# Antibody Fv variants against SpoVG

The target was septation protein SpoVG from Heliobacterium.

Target sequence: MKVTDVTIRKSFEDSDLEAIVSVTFNDYFVVHDIKIIKEQNNYYIEMPKHKRADGQLVNIASPTNPTVMQEITKAIIRAYQENAVSEDSMAKQD

Starting Fv, with heavy chain (HC) and light chain (LC) each numbered sequentially: VH: EVQLVQSGAEVKKPGASVKVSCKASGYTFTRYAMHWVRQAPGQGLEWMGRIIIGNGDTNYAQKFQGRVTMTRDTSISTAYMELSRLRSDDTAVYYCARGSITYWGQGTLVTVSS VL: QSVLTQPPSVSEAPRQRVTISCSGSSSNIGKYSVHWYQQLPGKAPKLLIYYNNLREAGVSDRFSGSKSGTSASLAISGLQSEDEADYYCAAIGRRGSSAVFGGGTKLTVL

Predicted complex (target, then binder):
Amino acid sequence: MKVTDVTIRKSFEDSDLEAIVSVTFNDYFVVHDIKIIKEQNNYYIEMPKHKRADGQLVNIASPTNPTVMQEITKAIIRAYQENAVSEDSMAKQD
Amino acid sequence: EVQLVQSGAEVKKPGASVKVSCKASGYTFTRYAMHWVRQAPGQGLEWMGRIIIGNGDTNYAQKFQGRVTMTRDTSISTAYMELSRLRSDDTAVYYCARGSITYWGQGTLVTVSS
Amino acid sequence: QSVLTQPPSVSEAPRQRVTISCSGSSSNIGKYSVHWYQQLPGKAPKLLIYYNNLREAGVSDRFSGSKSGTSASLAISGLQSEDEADYYCAAIGRRGSSAVFGGGTKLTVL
């Protein structure tokens, strides 16, 4: 499972929530609303969630394998930091 | 594969200008910044500045303000760095580097001698 | 000279561990991410570590990075002769907005 595009929907200054991105996998499948979180000196991603009737938040989509999660995390963070376009570049979203 | 191919070595006299090119391939040129970093013989790496390729915005290190100009031509995926009023201590290898300084060009030796 | 301070040289025996320090301030390392580069003689620098602690693809897990406060560190375990090189830290502004480099450290494997 390969990250083939990362589109920044919004980024934030001075916040633990660093950005909201859309990620395309294998050129075929896009997941919207993936969050990049800064915690102390590390960066993480948070998969999009849905609120169930009982109030519990559950992932809408996620890798089933921790190794794959690590690899896509690295790819997403790398692409975010490499990307120098404005956070308002909606035309680059798929 | 990401590639950054720079123009060839140059020999200049003091007071002249030099313009180094960096041709990019293997990625969407307009999505990334291009940095310029130089290294004098036997010395460390020195950041000169960067250009945001998509909109042309520049940020120059204070030391080079007024002498450096960074530009790009998106039609040929090429970034440029021009350094004016050259001095002998501008003798260095000049590198372009993409994005958050993750991929590097091969370097361009600029020699300034009378 | 350099905004970030690194020891000019370090040395250690083969198969041992060495650390290379990088000291800065709240205006750079304190708020920016730290990258580490290896430069072999006559070559362009090569990215080893980005975002404080993430290894670049193809880089051995003998290399690790860390950051605490206004300082950063590169650790190399299981030293090999091929690790002899100059090593640079850099503090990189958000999404490559700016950068400052350390003065570099020459690693010798005795």

All structures and effects on binding described here were computed, not measured.

## 1. LC R94K

In CDR-L3, LC R94 formed salt bridges with target E13 and E18 and hydrogen bonds to Y80 and the F12 backbone. With lysine there, the variant was predicted to bind about as well, and the starting Fv remained the working design. Of those contacts, K94 kept only the E18 bridge, suggesting that arginine's wider network added little.

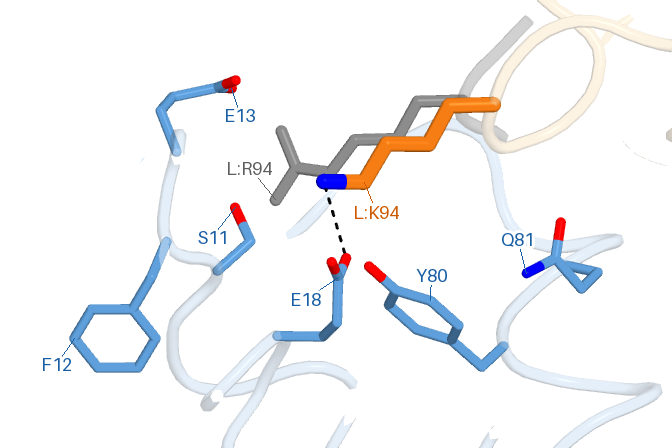
LC R94K near target F12, E13, E18 and Y80, with the old side chain gray, the new one orange and target residues blue. Each close-up shows one of several predicted models, with close polar atoms joined by dashes; some don't hold up in repeat predictions, and the text doesn't count them.

## 2. LC Y51L

LC Y51, in CDR-L2, lay against target Y43, I77 and Q81 and hydrogen-bonded to Q81. The leucine variant was predicted to bind far more tightly and became the working design. L51 touched only Y43 and Q81, while LC R95 gained contact with target N83. A smaller nonpolar side chain may have seated more comfortably than the ring, despite losing the hydrogen bond.

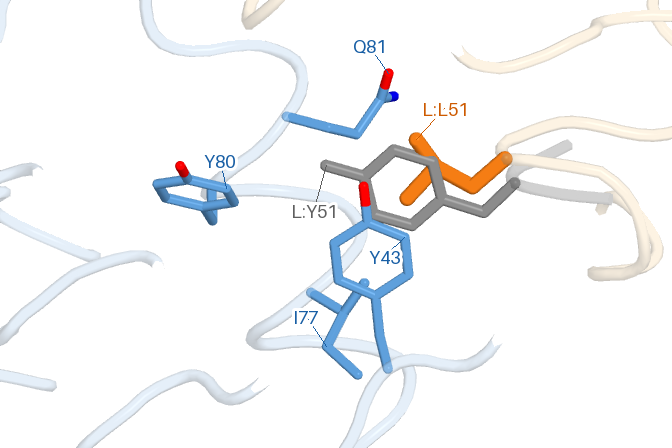
LC Y51L beside target Y43, I77 and Q81.

## 3. HC G99N

HC G99, in CDR-H3, only grazed target E82. Asparagine was predicted to bind worse and was dropped. N99 hydrogen-bonded to the E82 backbone, but neighboring HC S100 lost its own backbone bond to E82, and LC R95 left target I8 and N83. The loop may need glycine's flexibility or small size.

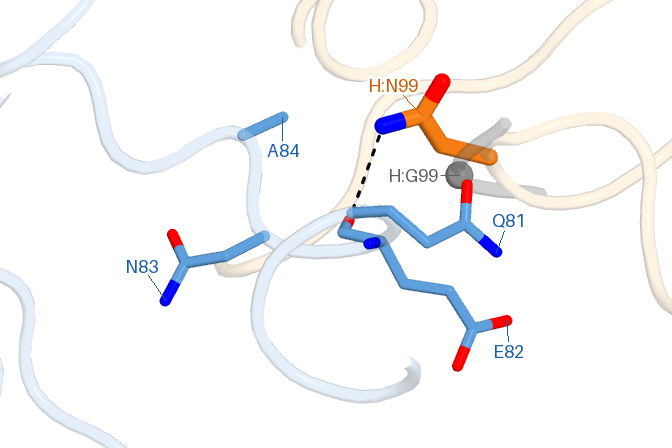
HC G99N beside target Q81, E82 and N83.

## 4. LC L51I, N52S and R95G

LC L51 rested on target Y43 and Q81, and LC N52 hydrogen-bonded to the target N41 backbone. LC R95, in CDR-L3, lay across target I8, Y80, Q81 and N83. Together the edits were predicted to weaken binding, and none was kept.

I51 additionally reached I77, S52 had no stable contact, and G95 made only a backbone bond to Q81. Losing arginine's broad packing was a plausible cause, though the edits could not be separated.

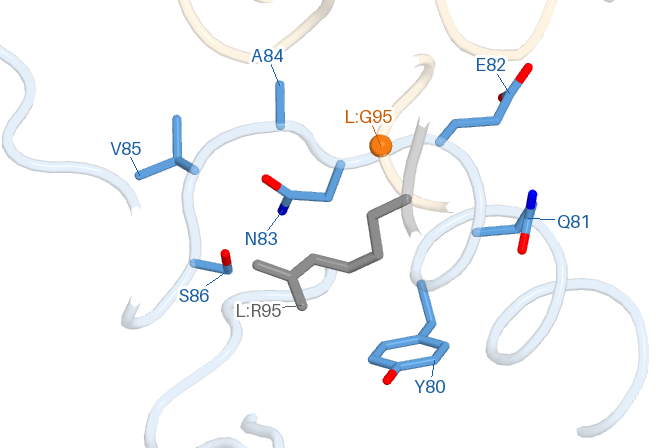
LC R95G near target Y80, Q81 and N83.

## 5. HC R31Q, HC T102K and LC G96Q

HC R31, in CDR-H1, formed a salt bridge with target D5 and a backbone bond with A84. HC T102, in CDR-H3, touched target R78 and hydrogen-bonded to E82, while LC G96 skimmed target Q81. This variant was predicted to bind much more weakly and was discarded.

Q31 lost the salt bridge, and K102 put a positive charge beside R78. Either could have outweighed the new bond from Q96 to the Q81 backbone.

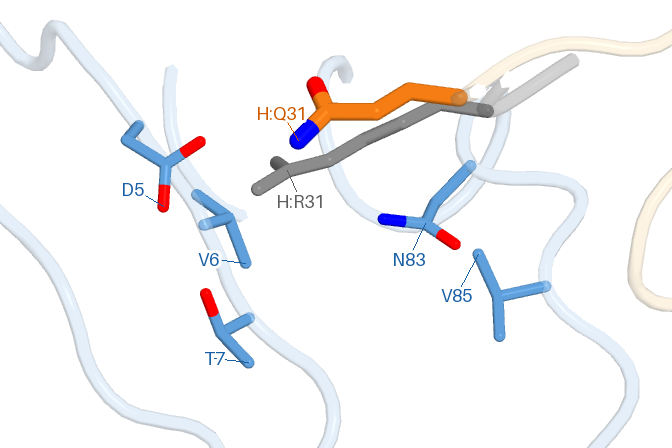
HC R31Q near target D5, V6 and T7.

## 6. HC A33F, HC T102D and LC R95N

HC A33, in CDR-H1, lay at the edge of target A84. HC T102 contacted target R78 and E82, and LC R95 covered target I8, Y80, Q81 and N83. Predicted binding was far worse, so the working design stood.

The complex could not be modelled with confidence, leaving no contacts to interpret. Crowding by phenylalanine, repulsion between aspartate and E82, and lost arginine packing were all possible causes.

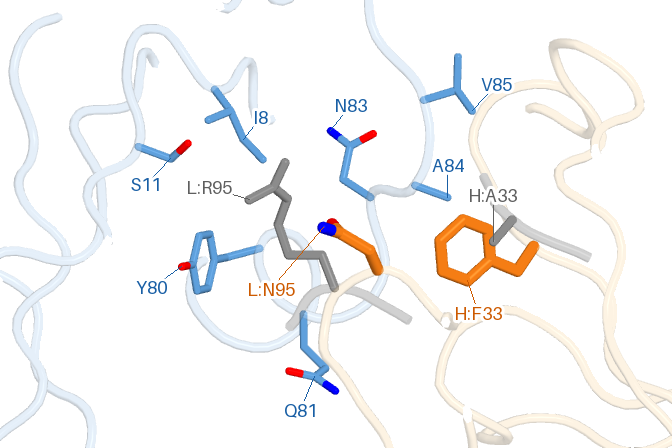
LC R95N and HC A33F near target I8, Y80, N83 and A84.

## 7. HC R98K, HC Y103R and LC G96A

In CDR-H3, HC R98 formed a salt bridge with target E82, and HC Y103 hydrogen-bonded to target R78. LC G96 lightly touched target Q81. The combination was predicted to bind far more weakly and was set aside.

K98 preserved the bridge, A96 made only faint contacts, and R103 had no lasting partner. HC S100 also lost its backbone bond to E82. Replacing a partner of R78 with another positive residue may have contributed.

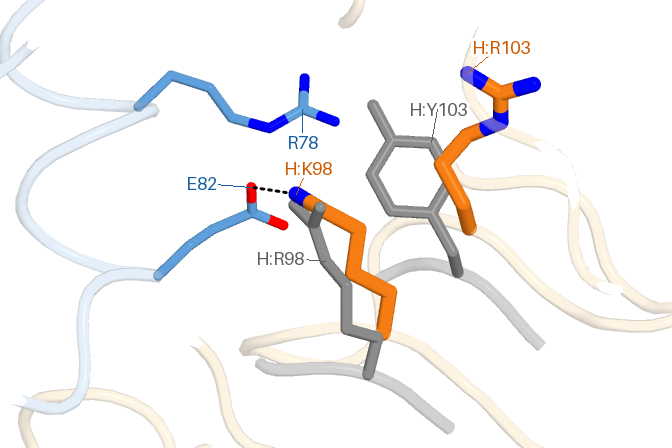
HC R98K and Y103R near target R78 and E82.

## 8. HC Y32F, LC L51Y and LC R94K

HC Y32, in CDR-H1, sat against target E82 and N83, and LC L51 against target Y43 and Q81. LC R94 bonded to target F12, E13, E18 and Y80. The variant was predicted to bind much worse and was not retained.

F32 lost N83, K94 kept only F12 and E18, and Y51 regained its original contacts. The tyrosine was the likeliest cause, since it reversed the large gain of variant 2 and R94K alone had been neutral.

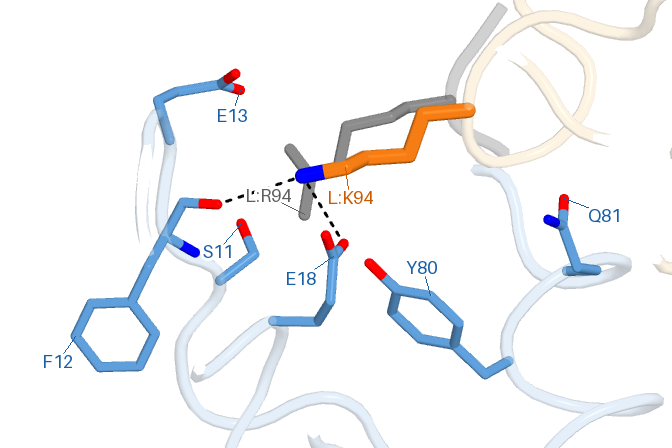
LC R94K near target F12, E13, E18 and Y80.

## 9. HC G99N, S100N and Y103W

Within CDR-H3, HC G99 brushed target E82, while HC S100 hydrogen-bonded to target Q81 and, through its backbone, to E82. HC Y103 bonded to target R78. Weaker binding was predicted, leaving the working design unchanged.

N99 bonded to the E82 backbone, N100 held Q81 but lost E82, and W103 lost the R78 bond. G99N had been unfavorable alone and may have been enough to explain this result.

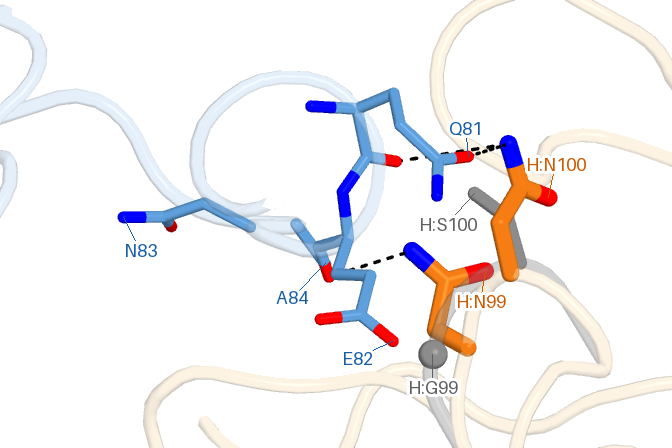
HC S100N and G99N beside target Q81, E82 and N83.

## 10. HC R31E, LC N52Q and LC R95T

HC R31 paired with target D5, LC N52 bonded to the target N41 backbone, and LC R95 spanned target I8, Y80, Q81 and N83. These edits were predicted to bind worse as a set and were dropped.

Q52 kept the N41 bond, but E31 placed a negative charge near D5, and T95 touched only target V85. Repulsion and reduced packing probably contributed, in unknown shares.

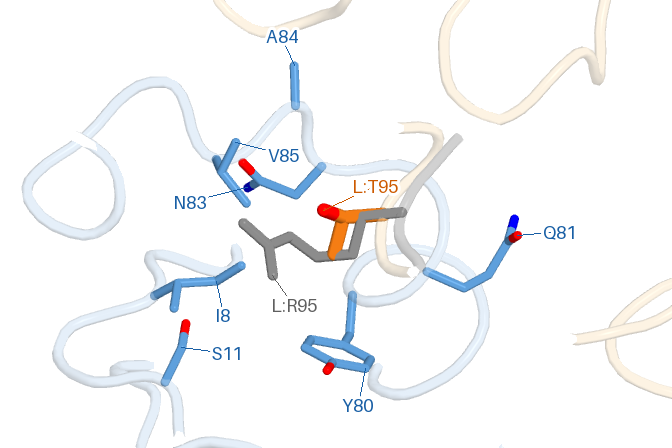
LC R95T near target I8, Y80, N83 and V85.

## 11. HC Y32N, I52V and S100R

HC Y32 leaned on target E82 and N83, HC I52 in CDR-H2 grazed target A84, and HC S100 bonded to target Q81 and E82. Predicted binding was essentially unchanged, and the edits were not adopted.

N32 hydrogen-bonded to E82, V52 stayed peripheral, and R100 bonded to the backbone of target Y80, Q81 and N83. Meanwhile LC R95 lost target I8 and Y80, so gains and losses may have cancelled.

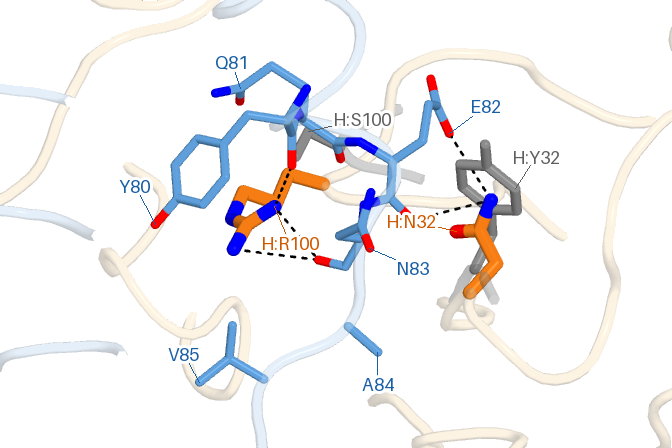
HC S100R and Y32N near target Y80, Q81, E82 and N83.

## 12. LC Y50F

LC Y50, a framework residue, packed against target R78 and Q81. Without its hydroxyl, the Fv was predicted to bind more weakly, so tyrosine stayed. F50 touched target K74 and R78 but not Q81, and HC S100 lost bonds to Q81 and E82. The hydroxyl may have helped position this polar patch, although it showed no direct hydrogen bond to the target.

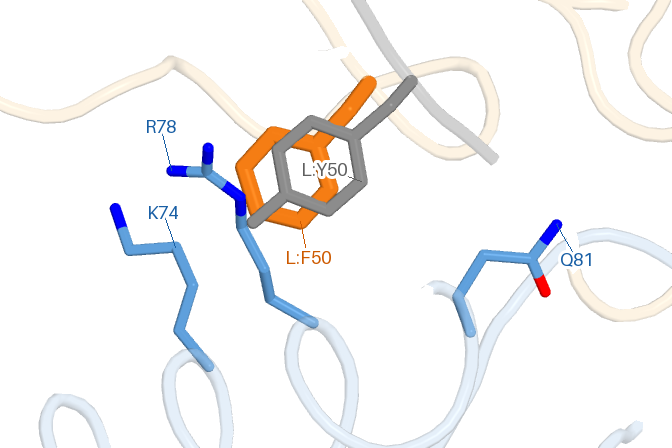
LC Y50F beside target K74, R78 and Q81.

## 13. HC T102S, LC L54M and LC R94K

HC T102 touched target R78 and bonded to E82, while LC L54, in CDR-L2, scarcely reached target I77. LC R94 engaged target F12, E13, E18 and Y80. The variant was predicted to bind better, and all three edits entered the working design.

S102 retained the E82 hydrogen bond, M54 packed against target K74 and I77, and K94 kept only the F12 backbone bond. Methionine's longer reach onto the helix was a plausible benefit, but no variant isolated it.

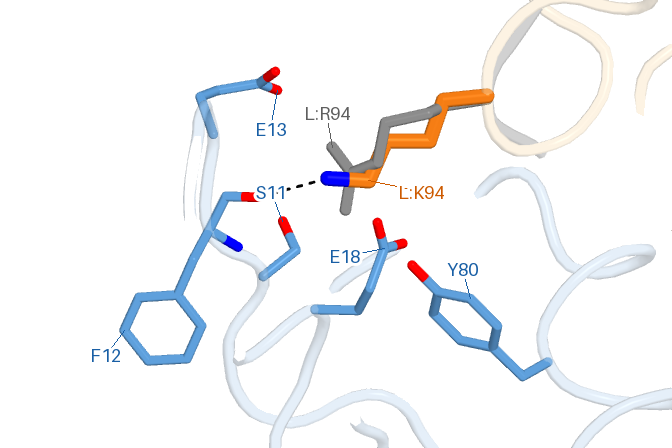
LC R94K near target F12, E13, E18 and Y80.

## 14. LC Y50T

The ring of LC Y50 lay on target R78 and Q81. Threonine was predicted to bind worse and was not kept. T50 made no consistent target contact, and LC S33 lost its hydrogen bond to target Y43. Together with Y50F, this suggested that the site favored both tyrosine's ring and its hydroxyl.

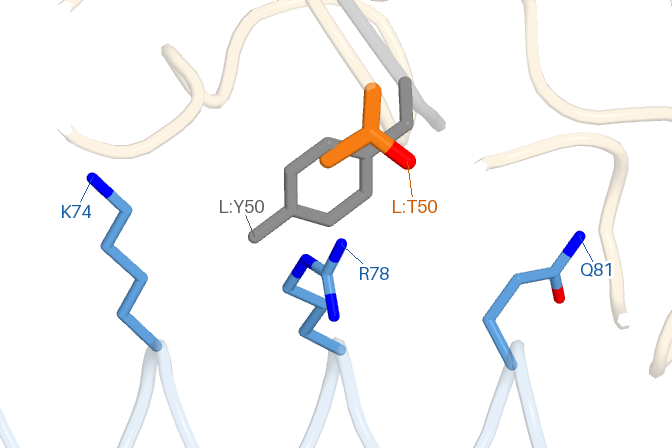
LC Y50T beside target K74, R78 and Q81.

## 15. LC L51Y

LC L51 still contacted target Y43 and Q81. Restoring tyrosine was predicted to make binding far weaker, so leucine remained. Y51 added contact with target I77, but hydrogen bonds from HC S100 to Q81 and LC S33 to Y43 disappeared. As in variant 2, the ring seemed too bulky for this spot.

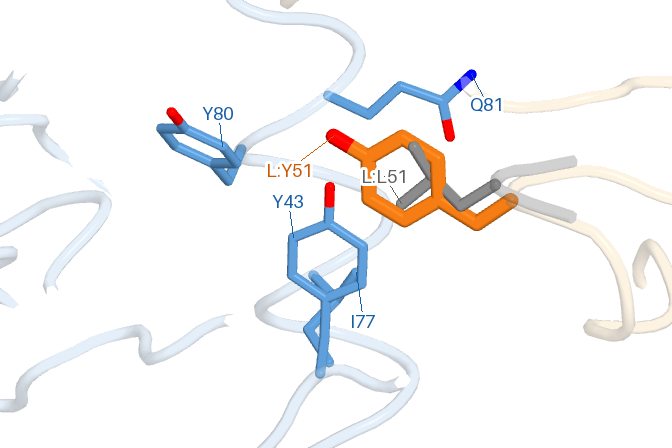
LC L51Y beside target Y43, I77 and Q81.

## What the predictions favor

The best design was variant 13, carrying HC T102S and LC Y51L, L54M and R94K. It was predicted to bind far more tightly than the starting Fv, with a confidently modelled interface.

Final sequences: VH: EVQLVQSGAEVKKPGASVKVSCKASGYTFTRYAMHWVRQAPGQGLEWMGRIIIGNGDTNYAQKFQGRVTMTRDTSISTAYMELSRLRSDDTAVYYCARGSISYWGQGTLVTVSS VL: QSVLTQPPSVSEAPRQRVTISCSGSSSNIGKYSVHWYQQLPGKAPKLLIYLNNMREAGVSDRFSGSKSGTSASLAISGLQSEDEADYYCAAIGKRGSSAVFGGGTKLTVL

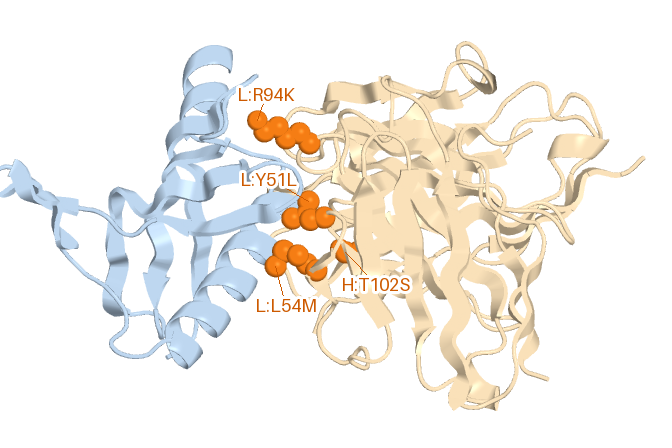
The whole final complex, with the target pale blue, the binder pale orange and side chains that differ from the start as orange spheres.

The modelled interface centered on the target helix from K74 to E82 and the loop after it. Single edits most clearly favored leucine at LC 51 against target Y43 and Q81, tyrosine at LC 50 against target R78 and Q81, and glycine at HC 99.

Support from combined edits and contacts was less certain. It favored arginine at HC 31 and HC 98 for target D5 and E82, small hydroxyl side chains at HC 100 and HC 102 for target Q81 and E82, and tyrosine at HC 103. It also favored methionine at LC 54 over target K74 and I77, and a long arginine at LC 95 across target I8, Y80 and N83. LC 94 accepted either arginine or lysine.

The predictions argued against tyrosine at LC 51 and, more tentatively, against charge at HC 102, an acid facing target D5, or shortening LC R95. Extra contacts did not reliably help, particularly when neighboring hydrogen bonds were lost.